# Designing a minibinder against a Bradyrhizobium DUF6894 protein

The target, a DUF6894 family protein from Bradyrhizobium (possibly one domain of it): MEHAARLGILELMPKYFFHVHSAKPSHDEVGEDLPDDETAWRAATRLVGEVMRDINGKFRPGQDWSLEVTNEARKPIYFITIGSRKLA

The starting design, a 92-residue minibinder with three helices: GLLEQLREFERTLNRVADRLYALIREENRAPEGENREYFEREGQEIREELEVLQKRLVELVPEVKASGSPEATRFVNDLRRDHRRVLVMASV

Here is the predicted structure of the unmutated complex.
């Protein structure tokens, strides 16, 4: 009973896709099962922070970098964009 | 089988992730501009390996779905959750 209920919950979890829009875009064809939109939002913000830290300046002024989250129906539900400019 | 392929994929991904994080730490400790060509070359090599791994994962997804295996499905989901950061770095 408990084992079957856990498997049923996993089968019902929504799937979310994390797409990167940059000079070298990444289209997420695999997706990830997450319990709800709020969890997907937190995953998106965490991913953005981790990527920006890892880039360590390789994201150049004047470039844009965006993360788009779509649901299982391929409908966009979140969009995070990071722009930059050199002002002098 | 399928689970063996997934375990081998994860082992390879872990090795590439370790190289990536080691390279990031090394570059962060280096004086600005020191060994720039080395870091660029190694970074590009890792990105190319990540691209190959990402394509391989995409190829495995239909097999996981067809298997109906909750174990294989959970494996892929856990792998995605644990390595989301690394799998995206190919596009950076």
């Amino acid at each position: 009973m408990e084992h079957a209920a856990r498997l049923g919950i996993l089968e019902l979890m929504p799937k979310y896709f994390f797409h990167v829009h940059s000079a070298k875009p990444s289209h997420d064809e695999v997706g990830e099962d997450l319990p709800d939109d709020e969890t997907a939002w937190r995953a998106a913000t965490r991913l953005v922070g981790e990527v920006m830290r890892d880039i360590n300046g390789k994201f150049r002024p004047g470039q844009d970098w965006s993360l788009e989250v779509t649901n299982e129906a391929r409908k966009p539900i979140y969009f995070i964009t990071i722009g930059s400019r050199k002002l002098a | 089988g399928l689970l063996e392929q997934l375990r081998e994929f994860e082992r390879t991904l872990n090795r590439v992730a370790d190289r990536l994080y080691a390279l990031i730490r090394e570059e962060n400790r280096a004086p600005e501009g020191e060994n720039r060509e080395y870091f660029e070359r190694e970074g590009q090599e890792i990105r190319e390996e990540l691209e190959v791994l990402q394509k391989r994962l995409v190829e495995l997804v239909p097999e996981v779905k067809a298997s109906g295996s909750p174990e294989a499905t959970r494996f892929v989901n856990d792998l995605r959750r644990d390595h989301r950061r690394v799998l995206v770095m190919a596009s950076v």

The site combined a hydrophobic patch, including V20 on a target strand and L47 and I55 in helices, with loops rich in acidic residues. The binder's third helix made most of the starting contacts. Its V88 lay against target V20 and L47, while its R80, R84 and R85 formed salt bridges with target D28, E32 and D54, respectively. The binder's first helix met the target around D54, N56 and K58, and its second rested on E29 and V30.

All structures here were modelled, and every effect on binding is an estimate that no experiment has tested. Each variant was made from, and compared with, the best design so far, called the baseline. Edits always refer to binder residues.

1. Q44K left predicted binding about the same. The glutamine on the second helix had only grazed target K24, and the lysine found no steady partner, suggesting a peripheral position. Binder S91 traded its packing on target S26 for a hydrogen bond to the backbone of K24. The starting design remained the baseline.

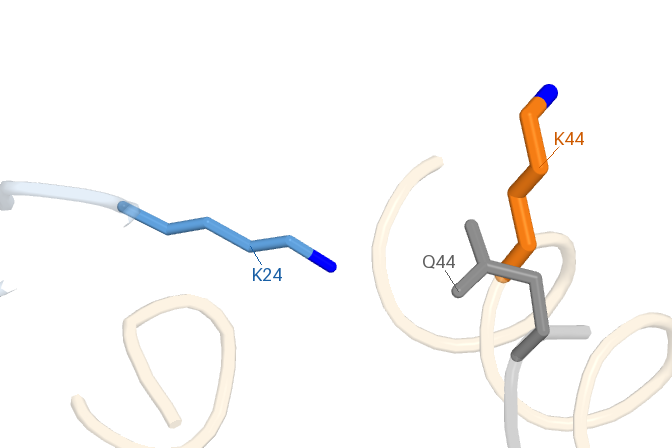
Q44K beside target K24, with the old side chain in gray, the new one in orange and the target in blue. Dashes in these pictures mark polar contacts in a single prediction; the text follows the consensus of the predictions, so the two can differ.

2. V58I+A90E+S91T was expected to be a much weaker binder and was dropped. No reliable pose emerged. Binder V58 had rested on target E29, A90 had skimmed K24, and S91 had fitted against V20 and S26 while its backbone hydrogen-bonded to S22. All three replacements were bulkier, so crowding was plausible, though no one edit could be blamed.

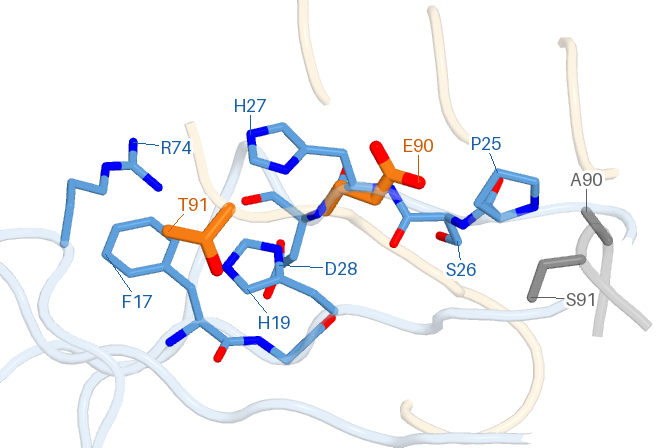
S91T and A90E laid onto the earlier pose, near target residues including F18, P25 and S26.

3. R84P+V88A+M89V came out far behind in the prediction, with no dependable placement on the target. The edits removed the arginine that paired with target E32, trimmed the valine covering V20 and L47, and shortened the methionine lying on D54. Proline also lacks the backbone NH needed for helical hydrogen bonding, so the third helix itself may have suffered.

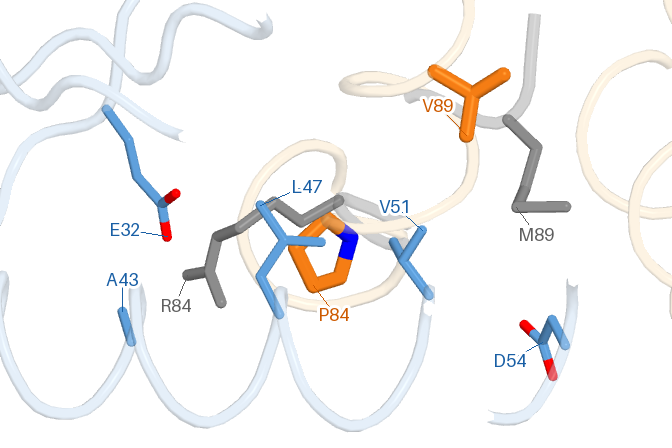
R84P and M89V laid onto the earlier pose, with target E32, L47, V51 and D54.

4. N28S+L57R+V61G was predicted to strengthen binding greatly and became the baseline. Locally, each edit gave something up: binder residue 28 lost its hydrogen bond to target N56, and residues 57 and 61 largely withdrew from target V30. But the whole binder shifted. Its Y21 now packed against and hydrogen-bonded to target D54, and its I24 moved from D54 to K58, although its E27 lost a salt bridge with that lysine. The gain probably came from this new seating, which could not be assigned to a single edit.

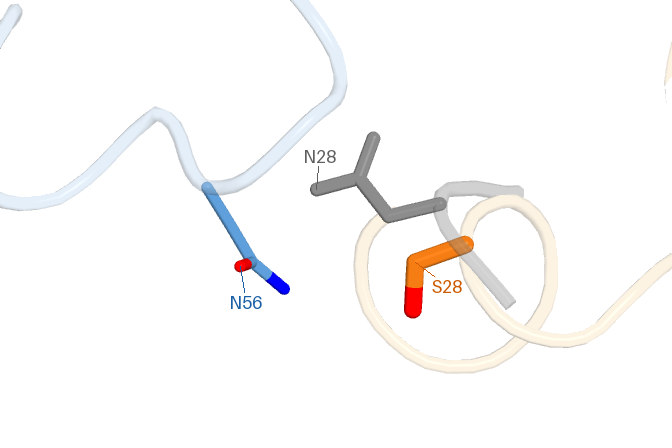
N28S near target N56, with the old binder laid onto the new pose.

5. With S28T+E32K+R85Q, the modelled interface deteriorated sharply. Binder T28 only brushed target I55 and N56, and binder K32 lost the glutamate's faint contact with target R60. Binder Q85 left target E50 for L47 and a hydrogen bond to D54, while binder Y21 lost its own bond to D54. Removing a positive charge beside acidic residues may have hurt, as may binder E51 coming close to target E29. The edits were discarded.

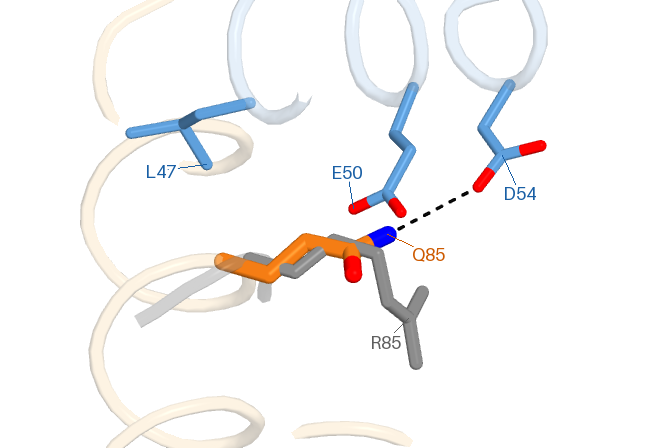
R85Q with target L47, E50 and D54.

6. I24L+L87D+V88Y was computed to be strongly unfavorable. Binder L24 still lay on target K58, and D87, like the leucine before it, hardly met S26. In the baseline, binder V88 sat among target V20, L47, V51 and W65; tyrosine kept these neighbors and reached L67 too. However, binder Y21 came off target D54 and binder R85 came off E50. The large ring may have propped the interface apart, though the other edits could have contributed.

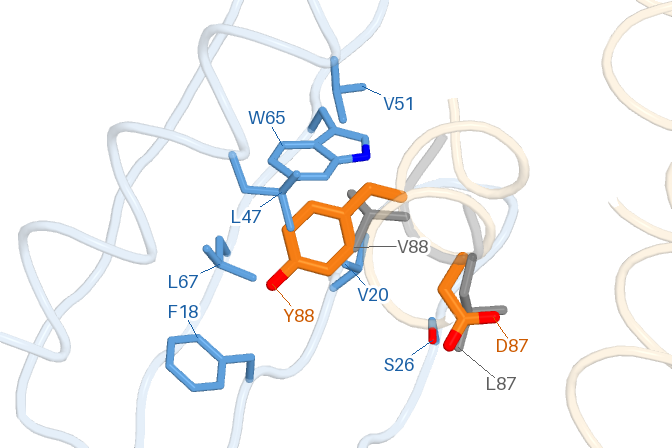
V88Y and L87D with target residues including V20, S26, L47, W65 and L67.

7. V58F+M89F+A90Q was predicted to weaken binding severely, and the model could not settle on a pose. Binder V58 had packed on target V30, and M89 had stretched across V51, D54 and I55, while A90 had no lasting contact. Rigid aromatic rings may have fitted poorly where a compact valine and a flexible methionine had been.

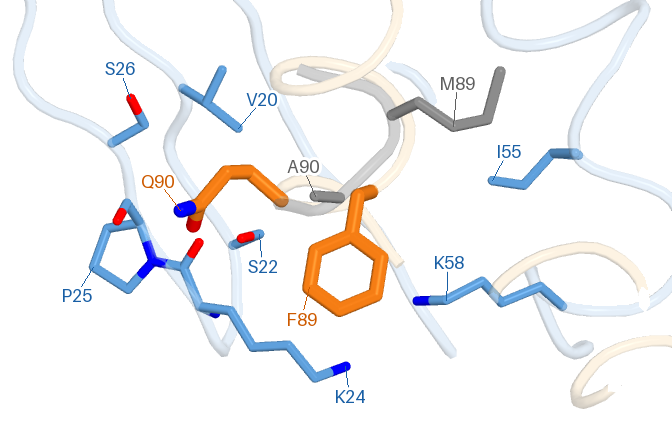
M89F and A90Q laid onto the earlier pose, near target S22, K24, I55 and K58.

8. S28N+R57L+P62A fell well behind the baseline in the prediction. Binder N28 recovered its hydrogen bond to target N56, L57 packed on target V30 again, and position 62 stayed out of contact. The pose also shifted and regained features of the starting design, with binder I24 on target D54 and binder E27 paired with K58. Binder R84 lost its packing on target F18. The restored contacts apparently came with a poorer overall seating.

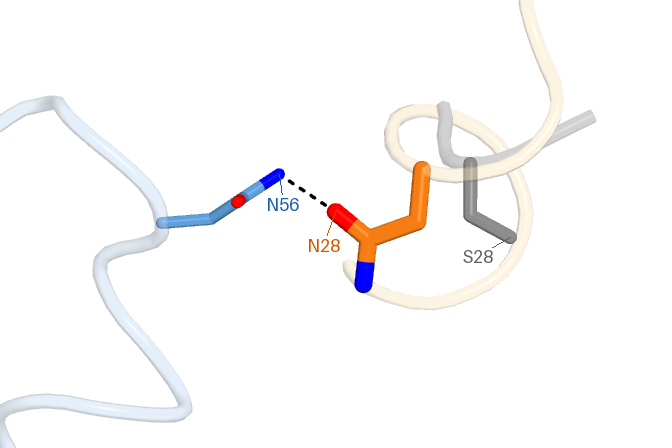
S28N near target N56, with the old binder laid onto the new pose.

9. R84F was expected to be a far weaker binder. The phenylalanine still packed on target F18 and L47, but lost the arginine's packing and salt bridge with E32. Because this edit came alone, it tied the loss to position 84. Arginine probably suited this boundary between nonpolar and acidic surface because its aliphatic stem could cover one while its charged tip paired with the other.

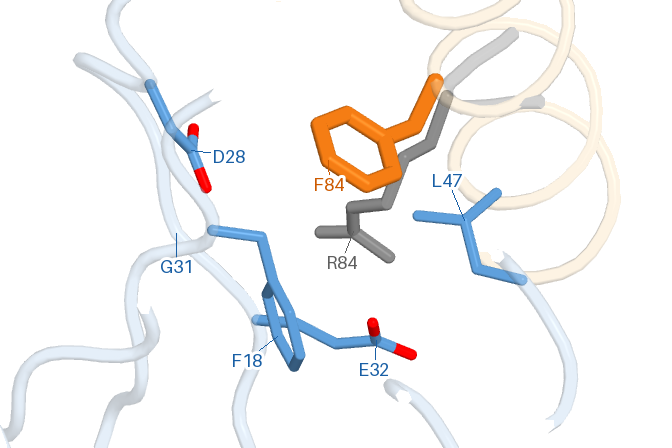
R84F with target F18, D28, G31, E32 and L47.

10. V58I+R84S+M89F was computed to be highly unfavorable and gave no trustworthy pose. Serine could supply neither the reach nor the charge of binder R84 toward target E32. The other edits enlarged the side chain on target V30 and stiffened the one across V51, D54 and I55. Losing the arginine was a likely contributor, given variant 9.

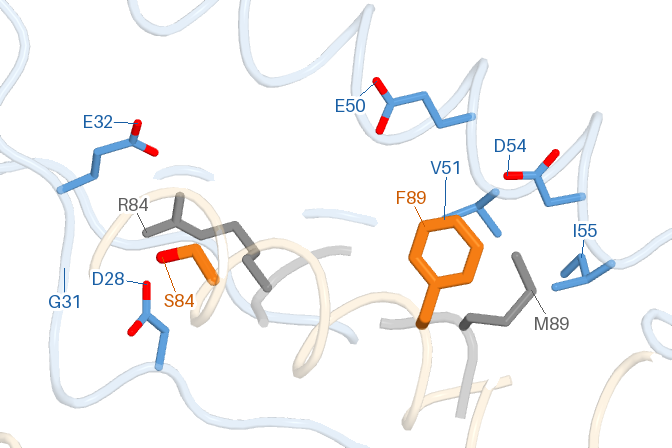
M89F and R84S with target residues including E32, V51, D54 and I55.

11. Y21I+E51K+R85F was predicted to weaken binding greatly, leaving the binder's placement uncertain. Isoleucine could not replace the hydrogen bond from binder Y21 to target D54, and phenylalanine removed the positive charge beside target E50. Binder E51 had only glanced off target S26. Putting nonpolar groups next to these acidic side chains may have been the problem.

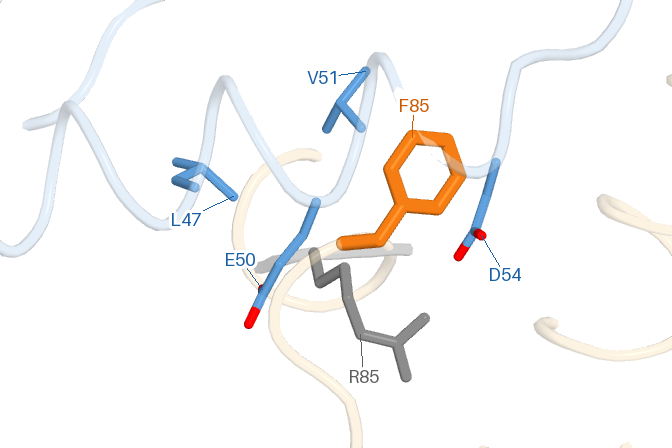
R85F laid onto the earlier pose, with target L47, E50, V51 and D54.

12. With S28I+E51S+V92I, the modelled interface improved, and all three edits entered the baseline. Binder I28 packed on target N56 and G57, where serine had made little contact, while binder S51 had no steady partner. At the binder's C terminus, I92 kept the valine's contacts with target I55 and W65 and added a backbone hydrogen bond to K58. Binder R85 also gained a salt bridge with target D54. Fuller packing at 28 and 92 was a plausible explanation, but this variant did not separate them.

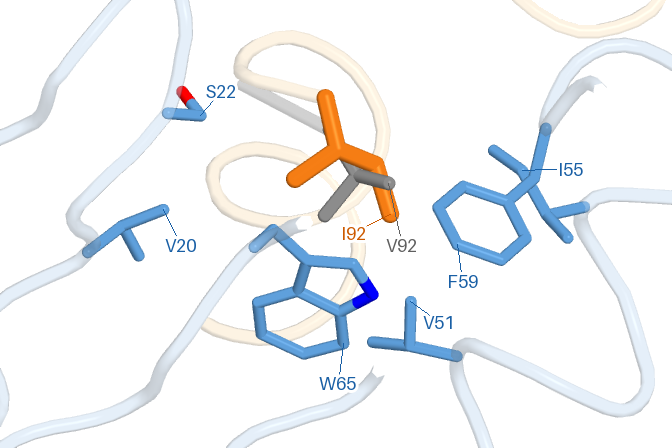
V92I with target residues including V51, I55, F59 and W65.

13. Y21L+R80W+I92K came out a long way behind in the prediction, without a convincing pose. It removed the hydrogen bond from binder Y21 to target D54 and the salt bridge from binder R80 to target E32. It also put a charge at the position that had covered target I55 and W65, where lysine would probably have been costly to bury.

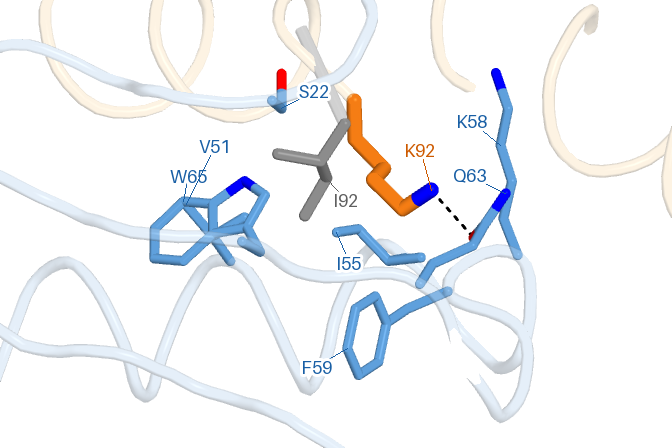
I92K with target residues including V51, I55, K58 and W65.

14. I92V was predicted to weaken binding, so isoleucine stayed. Valine packed on target V51, I55 and W65, but the backbone hydrogen bond to K58 disappeared, as did the salt bridge between binder R85 and target D54. New hydrogen bonds from binder Q54 to the backbone of target H27 and E29 did not compensate. This reversal isolated a benefit of I92, whose extra carbon may have positioned the chain end better.

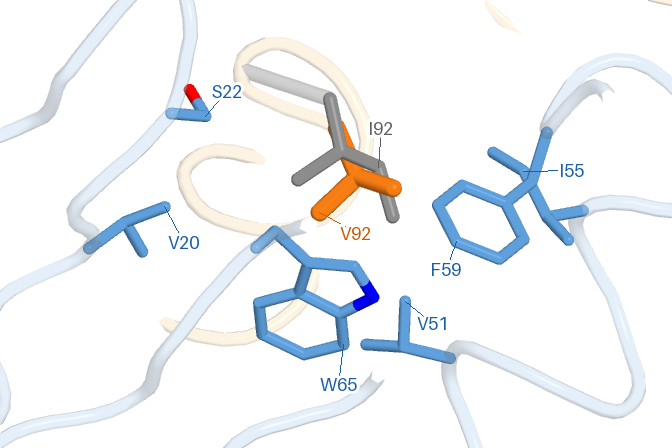
I92V with target residues including V51, I55, F59 and W65.

15. The modelled interface deteriorated badly with R80Y+R85V+M89T, and no clear pose remained. The binder lost the arginines that had paired with target E32 and D54, along with the methionine spanning V51, D54 and I55. Valine and threonine are also short and less suited to helices, so charge, reach and helix stability could all have mattered.

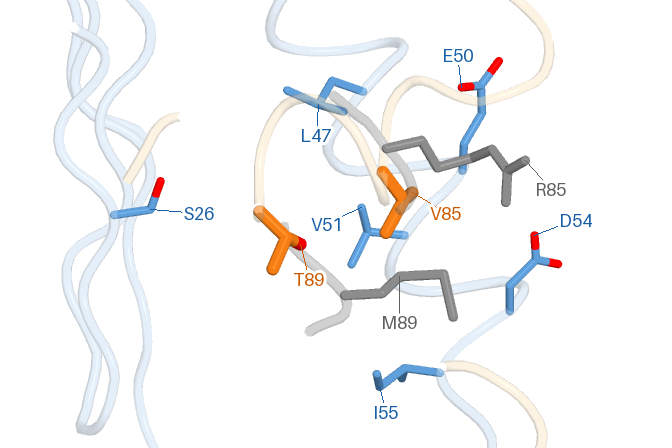
R85V and M89T laid onto the earlier pose, with target E50, V51, D54 and I55.

16. I24T+R84F+R85F was expected to be a much weaker binder, and its position on the target was unresolved. Threonine offered less nonpolar surface to target K58, while the phenylalanines could not form salt bridges with target E32 and D54. R84F had already been unfavorable alone, so little could be learned about the other two edits.

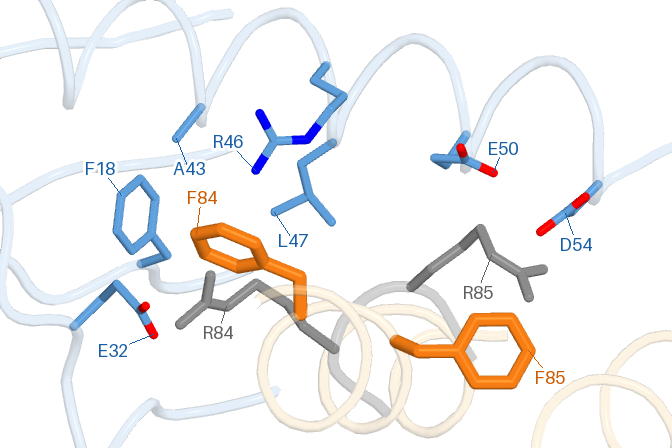
R84F and R85F with target residues including F18, E32, L47, E50 and D54.

17. R80Y+V88Y+I92Y was computed to be very unfavorable and produced no credible pose. One tyrosine replaced an arginine paired with target E32. The others replaced compact side chains on the hydrophobic patch around target V20, L47, I55 and W65. As in variant 6, that surface may have lacked room for large rings.

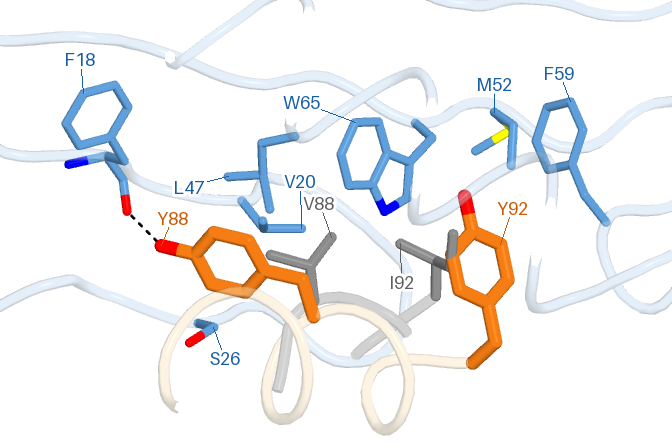
I92Y and V88Y laid onto the earlier pose, with target residues including V20, L47 and W65.

18. R57L came out ahead in the prediction and became the baseline. Leucine packed on target V30, which the arginine had scarcely reached, a natural pairing of nonpolar side chains. Binder Q54 gained a hydrogen bond to the backbone of target E29. Binder R80 moved from target E32 to V30 as R81 took up contact with E32, and binder R85 lost its salt bridge with D54. With leucine favorable on its own here, variants 4 and 8 had probably been decided by their other edits, though the surrounding sequence differed.

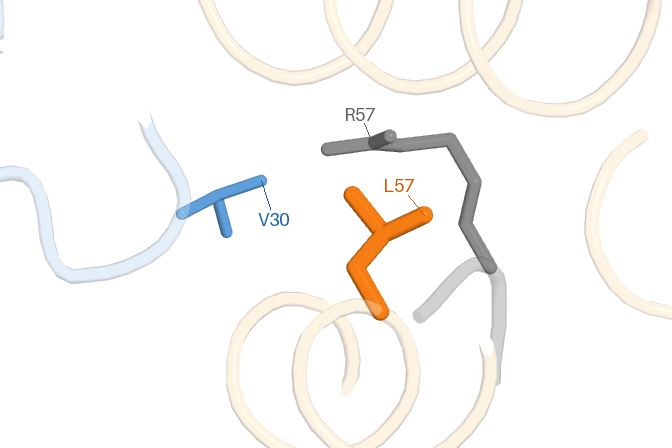
R57L beside target V30.

19. Y21L+I28L+L57K was predicted to weaken binding substantially and was not kept. Binder L21 lost the hydrogen bond and most of the contact with target D54. Binder L28 held on to target N56 and G57 but not K58, and binder K57 made only marginal contact with V30, echoing the arginine. The salt bridge from binder R85 to target D54 returned, but did not offset the losses.

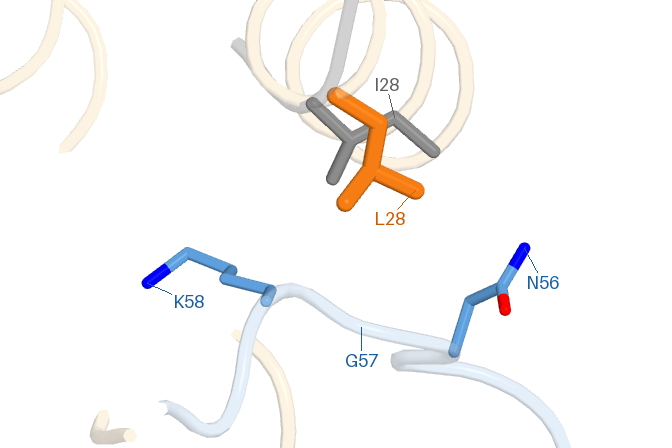
I28L with target N56, G57 and K58.

The best design overall was variant 18: GLLEQLREFERTLNRVADRLYALIREEIRAPEGENREYFEREGQEIREELSVLQKRLVELGPEVKASGSPEATRFVNDLRRDHRRVLVMASI

It differed from the start by N28I+E51S+V61G+V92I, with position 57 back at its original leucine. It was expected to be a much stronger binder than the starting design, and its interface was modelled with confidence.

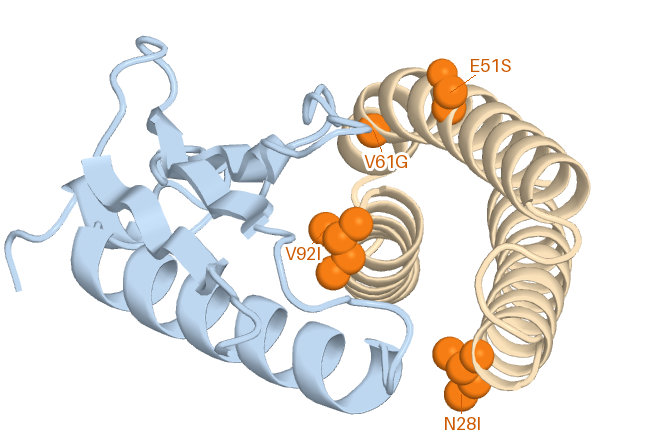
The final complex, with the target in pale blue, the binder in pale orange and side chains that differ from the start as orange spheres.

The predictions favor a binder whose third helix and C terminus cover the target's hydrophobic patch with aliphatic side chains: V88 on target V20, L47, V51 and W65, M89 across V51, D54 and I55, and I92 on V51, I55 and W65. Beside these, they favor arginine at binder position 84, packing on target F18 and L47 while pairing with E32. On the second helix, they favor leucine at 57 against target V30. These choices at 57, 84 and 92 have the firmest support, because each was tested alone.

Combined edits give more tentative support to binder Y21 hydrogen-bonding to target D54, I24 and I28 packing on the target's N56–K58 loop, V58 on target E29 and V30, a small S91 by V20, and arginines at 80 and 85 near the acidic surface. The predictions argue against aromatic rings at binder positions 84, 88, 89 and 92, against charged side chains at 57 and 92, and against proline in the third helix. They also caution against pursuing any polar contact at the expense of overall fit, since the salt bridge from binder R85 to target D54 appeared in both higher- and lower-ranked variants.